# Substitutions in a minibinder against a DUF6310 domain

A tyrosine sits in a loop just ahead of a helix in the target, a DUF6310 domain-containing protein from Archangiaceae. That loop and helix form much of the site for an 82-residue minibinder. Every structure and change in binding described here comes from a computer model, not from laboratory measurement.

Target sequence: MRYVSAQSNPLGQDWFPPGSAEPRERRPECAPKRVAPKGGNALHNRCADNVPFNAFRGANALVNGKAFDALQVVAGVLWEVKTDNFDSYPQELQDIVLRKNVRDFLVERELARACGFDFRAGVRSATQKAMLETQEPRLRGVVVLMDWC

Starting binder: QRRRERRRRRRLLRALRRKLQGNPSPSARRFFRRMFRRRFGAPYFSDDFLDNLDFDDDDLADILEMFAEQYLSEDELEELLQ

Computed backbone of the complex, before any changes:
């Protein structure tokens, strides 16, 4: 258990304003747990493991009920990695994948943020990154073209 | 006429969602491979195509459901659900 200094914030109380840092140890669902990689093939797992400074090589990071593909523990960034061959898809399938990506990445970012982590989504296609960021401006700065993949 | 078709389509899509919930069956995968081949040609009917989408069973099921919702006719949906 942690005691917060009772000298208080500018309001003279123990209340923490929105955005105050809370130790993640106070919410056990936010402590990253190493779990077996879910559903990926060898390419996916290699690209996820090779996220720079990934602390969870060979595993996924379970945070807030979601198994993320990688965790940069020093930077506090959780990752989801997509390695499907987006450029090879017909436009109709690309449209479906983009719509699913937008929906999922926004949810995953909020799950990460609720535990004090930032979020990145790694893709292999510059076209996919550009289309995601155009279709959903909230993903600008979230989608990363994975040059190590 | 059109309202009857829309209600039938919605019923078929709900049934499809239940069938795909969790892990798509081998017959559903075979059907979608046939549909992709018919619709997009040879490069899209390979087993690798669907396997490369199968990083997470929920992802594949979602993609198949969303594709069916947007692109399959009622007759194709009924065939899938048979």
């Amino acid at each position: 258990m942690r005691y917060v200094s009772a000298q208080s914030n500018p309001l003279g109380q123990d209340w923490f304003p929105p955005g105050s840092a809370e130790p993640r140890e106070r919410r056990p669902e936010c402590a990253p747990k190493r779990v077996a990689p879910k559903g990926g093939n060898a390419l996916h797992n290699r690209c996820a493991d090779n996220v720079p400074f990934n602390a969870f090589r060979g595993a996924n990071a379970l945070v807030n009920g979601k198994a993320f593909d990688a965790l940069q523990v020093v930077a506090g960034v959780l990752w989801e990695v997509k390695t499907d061959n987006f450029d090879s898809y017909p436009q109709e399938l690309q449209d479906i994948v983009l719509r699913k990506n937008v929906r999922d990445f926004l949810v995953e970012r909020e799950l990460a943020r609720a535990c004090g982590f930032d979020f990145r989504a790694g893709v292999r296609s510059a076209t996919q990154k550009a289309m995601l960021e155009t279709q959903e401006p909230r993903l600008r700065g979230v989608v990363v073209l994975m040059d190590w993949c | 006429q059109r309202r009857r078709e829309r209600r039938r389509r919605r019923r078929l899509l709900r049934a499809l969602r239940r069938k795909l919930q969790g892990n798509p069956s081998p017959s559903a995968r075979r059907f979608f491979r046939r549909m992709f081949r018919r619709r997009f040609g040879a490069p899209y009917f390979s087993d690798d195509f669907l396997d490369n989408l199968d990083f997470d069973d929920d992802d594949l099921a979602d993609i198949l459901e969303m594709f069916a919702e947007q692109y399959l006719s009622e007759d194709e949906l009924e065939e899938l659900l048979q």

The tyrosine is target Y89. The helix beyond it presents nonpolar L93, I96 and V97 among charged residues such as E92, R99 and K100. Each variant makes one substitution in the best design so far and is compared with that design.

## F40M

Binder F40, in helix 2, rests against target P90 and E92. What happens with methionine in its place?

Result: The variant is about as likely to bind, by the model, and F40 stays. M40 keeps both contacts and reaches target L93, suggesting that a flexible nonpolar chain can stand in for the ring.

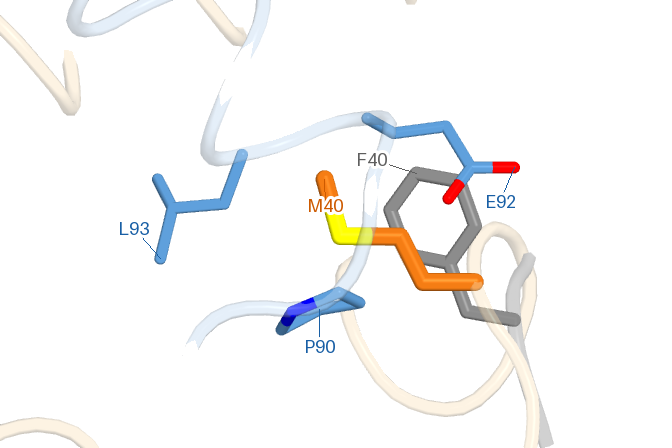
F40M beside target P90, E92 and L93, with the old side chain gray, the new one orange and target residues blue. Throughout, dashed lines are the polar contacts of just the one model drawn; the text counts only contacts that most of the models share.

## F67P

Binder F67 lies in helix 4 against target I96. How does proline fare here?

Result: The model finds binding far less likely, so F67 remains. No reliable pose emerges. Proline lacks a backbone amide hydrogen and probably distorts the helix, besides removing the ring that covers I96.

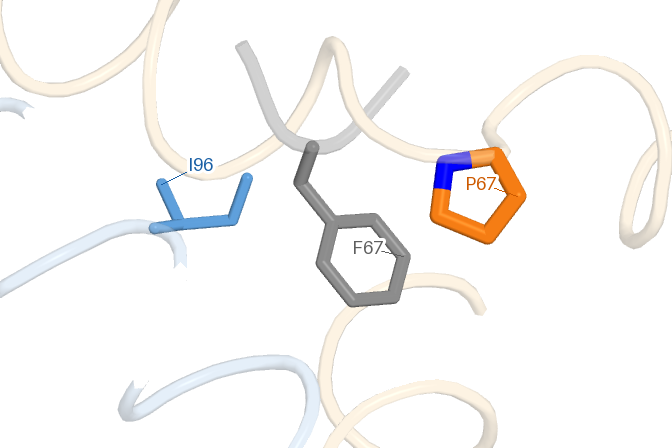
F67P near target I96, overlaid on the earlier design's pose.

## N52L

Binder N52, in helix 3, has no lasting contact with the target. What does leucine do?

Result: Predicted binding hardly changes, and N52 is retained. L52 only grazes target N85 and S88, perhaps burying too little surface to matter. Binder F36 and F40 gain contact with target L93, without evident benefit.

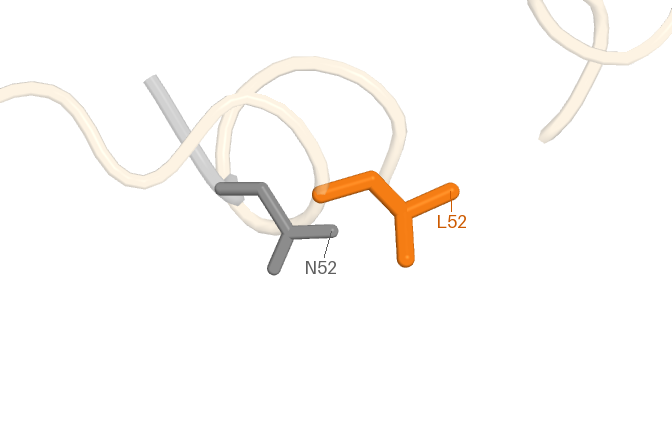
N52L, with no target residue close enough to draw.

## D56P

Binder D56 sits in the loop before helix 4 and brushes target G39. What follows from a change to proline?

Result: By the model, binding is neither more nor less likely, so D56 stays. P56 brushes G39 too. The loop seems to accept a backbone restriction that helix 4 does not.

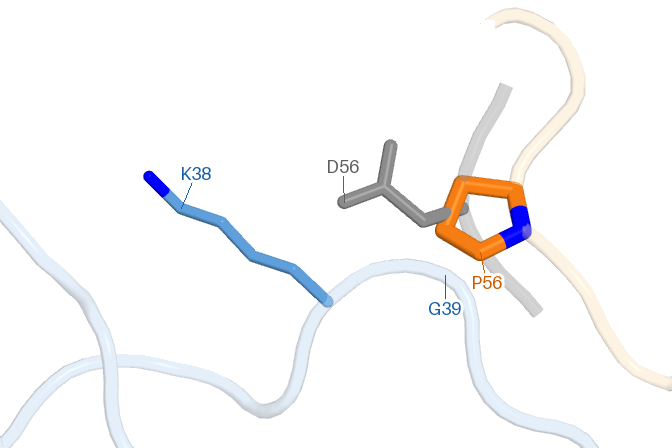
D56P near target K38 and G39.

## L53F

In the same loop, binder L53 leans on target Y89. How does phenylalanine compare?

Result: The two designs are about equally likely to bind in the model, and L53 is kept. F53 touches Y89 and adds target L93. There appears to be room for a ring, but no need for one.

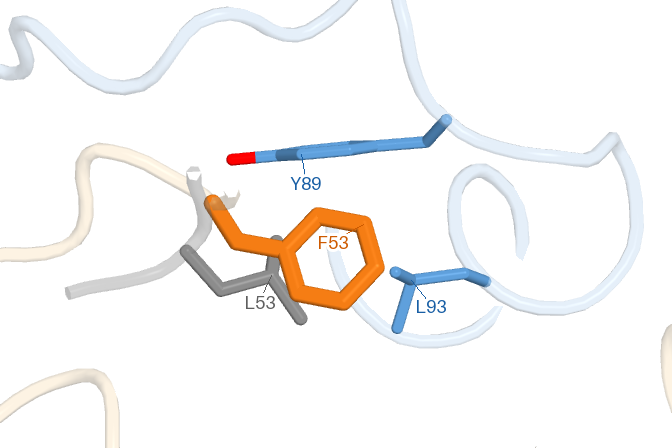
L53F beside target Y89 and L93.

## F55I

Binder F55, also in this loop, lies against target D84. What is the effect of isoleucine?

Result: The variant is more likely to bind, by the model, and becomes the best design so far. I55 packs against target Y89 instead, probably a better partner for a nonpolar side chain than a charged aspartate. The fit changes elsewhere too: binder F32 meets target L93, F36 meets P90, and the N52 position forms a backbone hydrogen bond to N85.

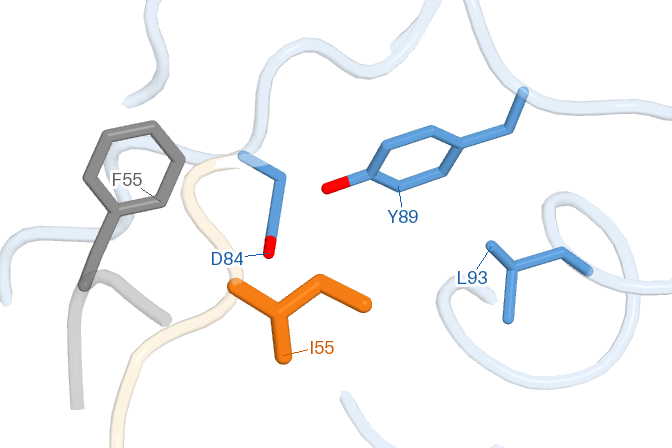
F55I among target D84, Y89 and L93.

## D59S

Binder D59, in helix 4, forms salt bridges with target K82 and K100, though it also lies near the like charge of target D104. What happens with serine?

Result: Binding becomes less likely in the model, so D59 stays. S59 scarcely reaches K100, and the backbone hydrogen bonds from binder positions 52 and 53 to target N85 and Y89 disappear. Attraction to the two lysines seems to outweigh any repulsion from D104.

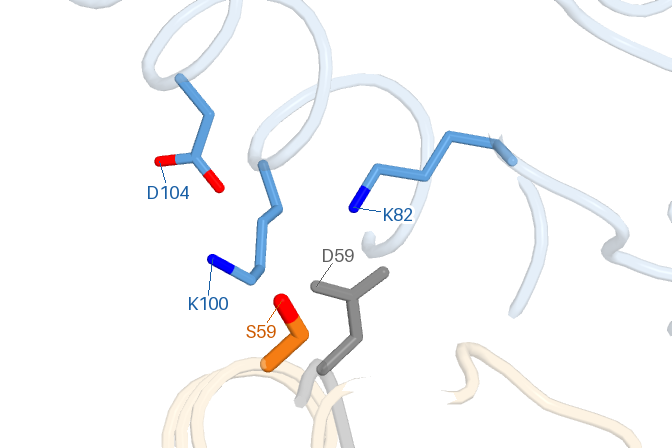
D59S near target K82, K100 and D104.

## M66A

Binder M66 extends from helix 4 across target I96, R99 and K100. How does the design respond to alanine?

Result: The model rates this variant less likely to bind, and M66 remains. A66 touches only K100. The binder shifts, making new contacts with target N85 while its F32, F36 and F40 lose contacts with L93 or P90. Methionine's length probably steadies the pose by covering I96 and the nonpolar stems of R99 and K100.

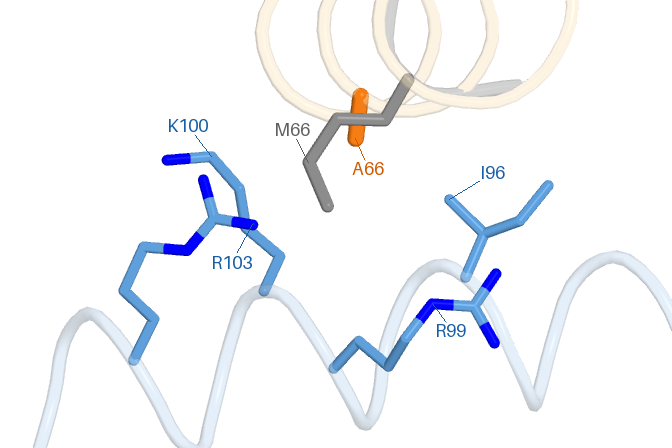
M66A near target I96, R99, K100 and R103.

## L53M

Binder L53 now packs against target Y89, and its backbone hydrogen-bonds to N85 and Y89. What does methionine change?

Result: The predicted chance of binding is much the same, and L53 stays. M53 preserves all these contacts, as might be expected when the hydrogen bonds use the backbone and the side chain remains nonpolar.

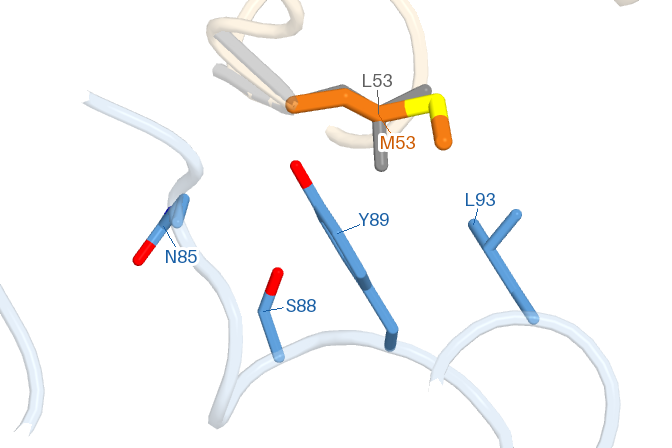
L53M beside target N85, S88, Y89 and L93.

## I63Q

Binder I63, in helix 4, sits against target I96 and K100. How does glutamine fare?

Result: The variant is far less likely to bind, by the model, so I63 is retained. The model cannot place the binder with confidence. A polar amide probably gives up hydrogen bonds to water on entering this largely nonpolar patch and gains little in return.

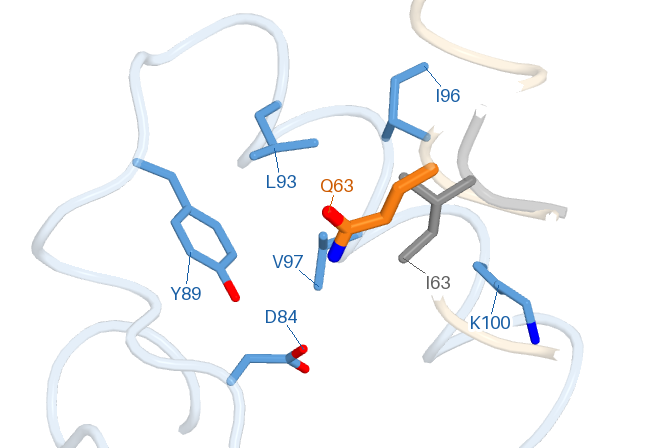
I63Q near target L93, I96, V97 and K100, overlaid on the earlier design's pose.

## M66S

Binder M66 still spans target I96, R99 and K100. What happens when it becomes serine?

Result: Modelled binding is far less likely, and M66 stays. S66 only skims I96, and the pose shifts, breaking contacts from binder F32, F36 and N52 while D54 finds target T83. Serine does worse than alanine, possibly because it adds polarity and a weaker helix preference to the loss of bulk.

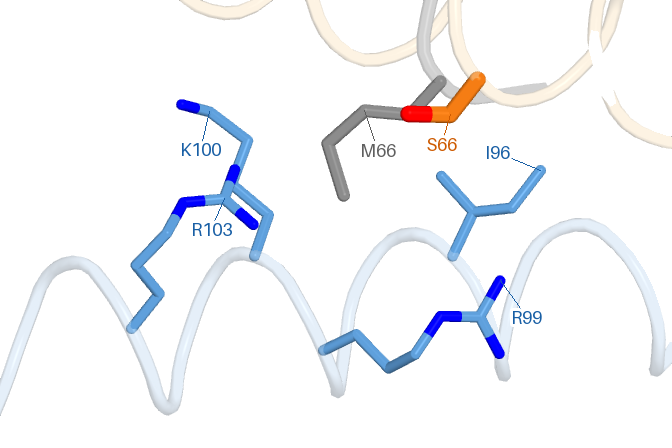
M66S near target I96, R99, K100 and R103.

## D54N

Binder D54, in the loop, touches target L43 and forms a salt bridge with R124. What is the effect of asparagine?

Result: By the model, the variant is more likely to bind. It becomes the best design so far, carrying N54 alongside I55. N54 gives up both old contacts and settles against target D84. Removing a negative charge near that aspartate may be worth more than the salt bridge.

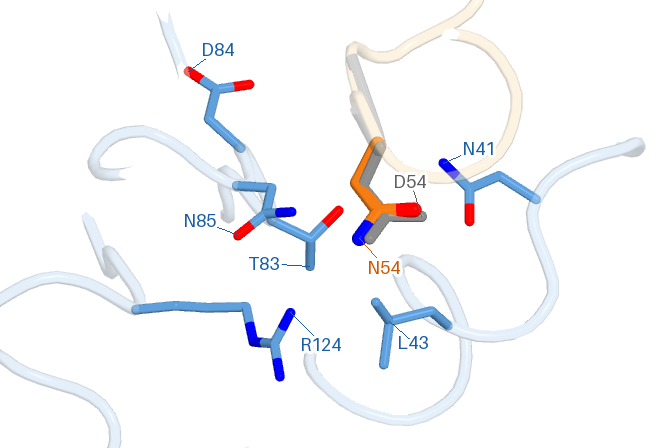
D54N among target L43, D84, N85 and R124.

## S73D

Binder S73, in the loop after helix 4, makes no consistent target contact. What does aspartate do here?

Result: The model sees essentially no difference, and S73 is kept. D73 also stays clear of the target, so its charge presumably has no partner to attract or repel.

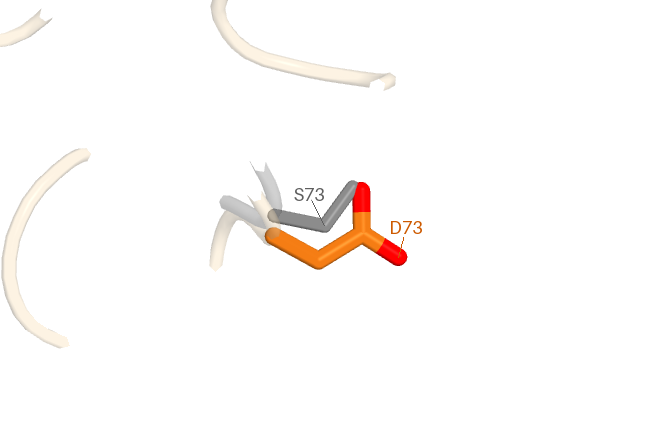
S73D, with no target residue close enough to draw.

## I63Q

With N54 in place, binder I63 still contacts target I96 and K100. How does glutamine fare in this setting?

Result: Once more the model finds binding far less likely, so I63 remains. This time Q63 keeps both contacts, while binder N54 loses target D84. The contacts alone do not explain so large a drop, but the cost of burying a polar group would fit both glutamine variants.

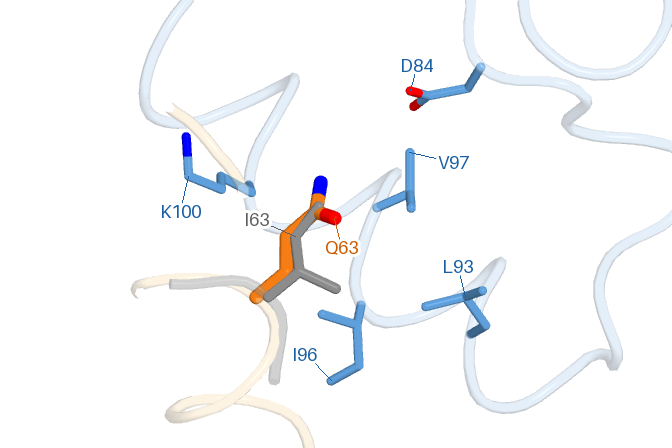
I63Q near target L93, I96, V97 and K100.

## L53M

Binder L53 still rests on target Y89, with backbone hydrogen bonds to N85 and Y89. What does methionine do next to N54?

Result: The variant is about as likely to bind, by the model, and L53 stays. M53 holds the same contacts, while binder F49 gains target Y89 and N54 loses D84. The exact nonpolar shape at position 53 again seems to matter little.

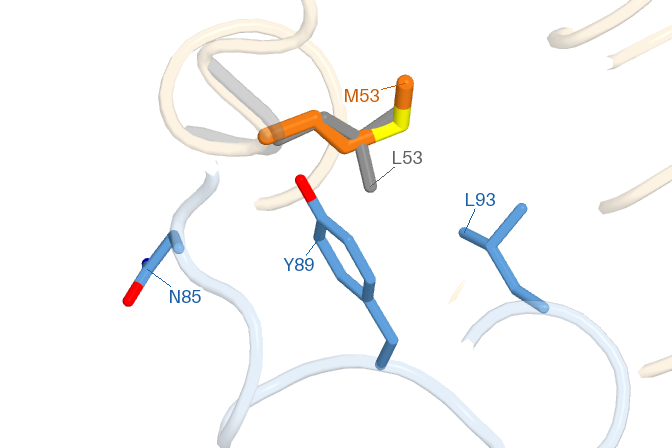
L53M beside target N85, Y89 and L93.

## F40N

Binder F40 continues to cover target P90 and E92. What follows from a change to asparagine?

Result: Binding is less likely in the model, so F40 is retained. N40 makes no lasting target contact. Since methionine is tolerated, the position probably needs nonpolar bulk rather than an aromatic ring as such.

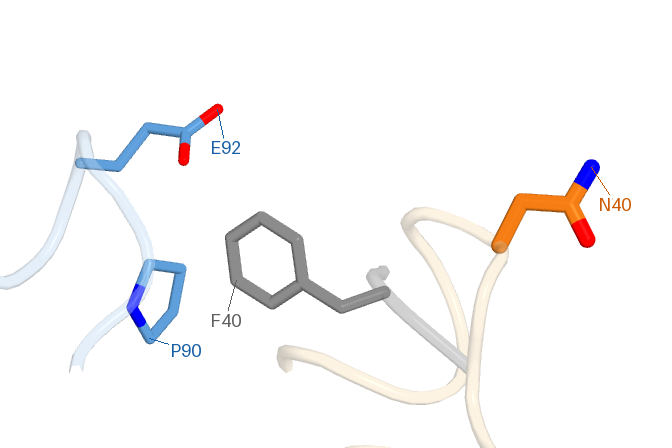
F40N near target P90 and E92.

## What this target wants from a binder

The best design overall carries F55I and D54N. By the model, it is more likely to bind than the starting binder, and its interface is predicted with confidence.

Final binder: QRRRERRRRRRLLRALRRKLQGNPSPSARRFFRRMFRRRFGAPYFSDDFLDNLNIDDDDLADILEMFAEQYLSEDELEELLQ

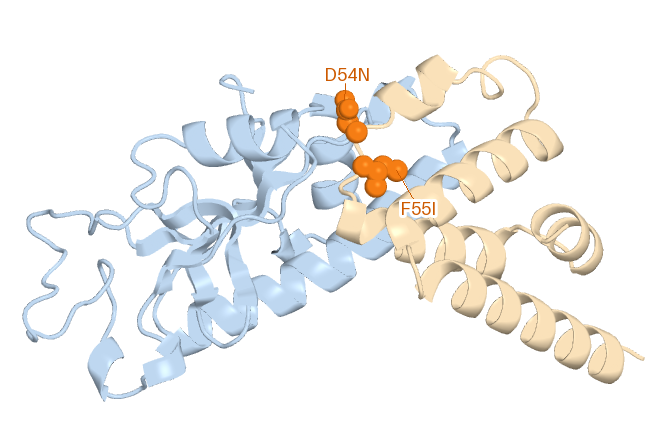
The final complex, with the target pale blue, the binder pale orange and the side chains that differ from the start as orange spheres.

The predictions favor nonpolar cover over the target's helix. Binder I63, M66 and F67 gather around target I96, with isoleucine preferred to glutamine at 63 and a long methionine to small residues at 66. Binder position 40 does best with a large nonpolar side chain against target P90.

In the binder's loop, the predictions favor isoleucine at 55 against target Y89 and neutral asparagine at 54 beside target D84. Position 53 accepts leucine, methionine or phenylalanine, and in the final design its backbone hydrogen-bonds to target N85 and Y89. Aspartate is favored at binder position 59, between target K82 and K100. Binder D62 and D56 also pair with these lysines in the final model, though D62 is untested and D56 proves replaceable in the starting design.

The substitutions to avoid, by the model, are those that put polar side chains at binder positions 40, 63 or 66, shorten 66, remove the charge at 59, or place proline at 67 in helix 4.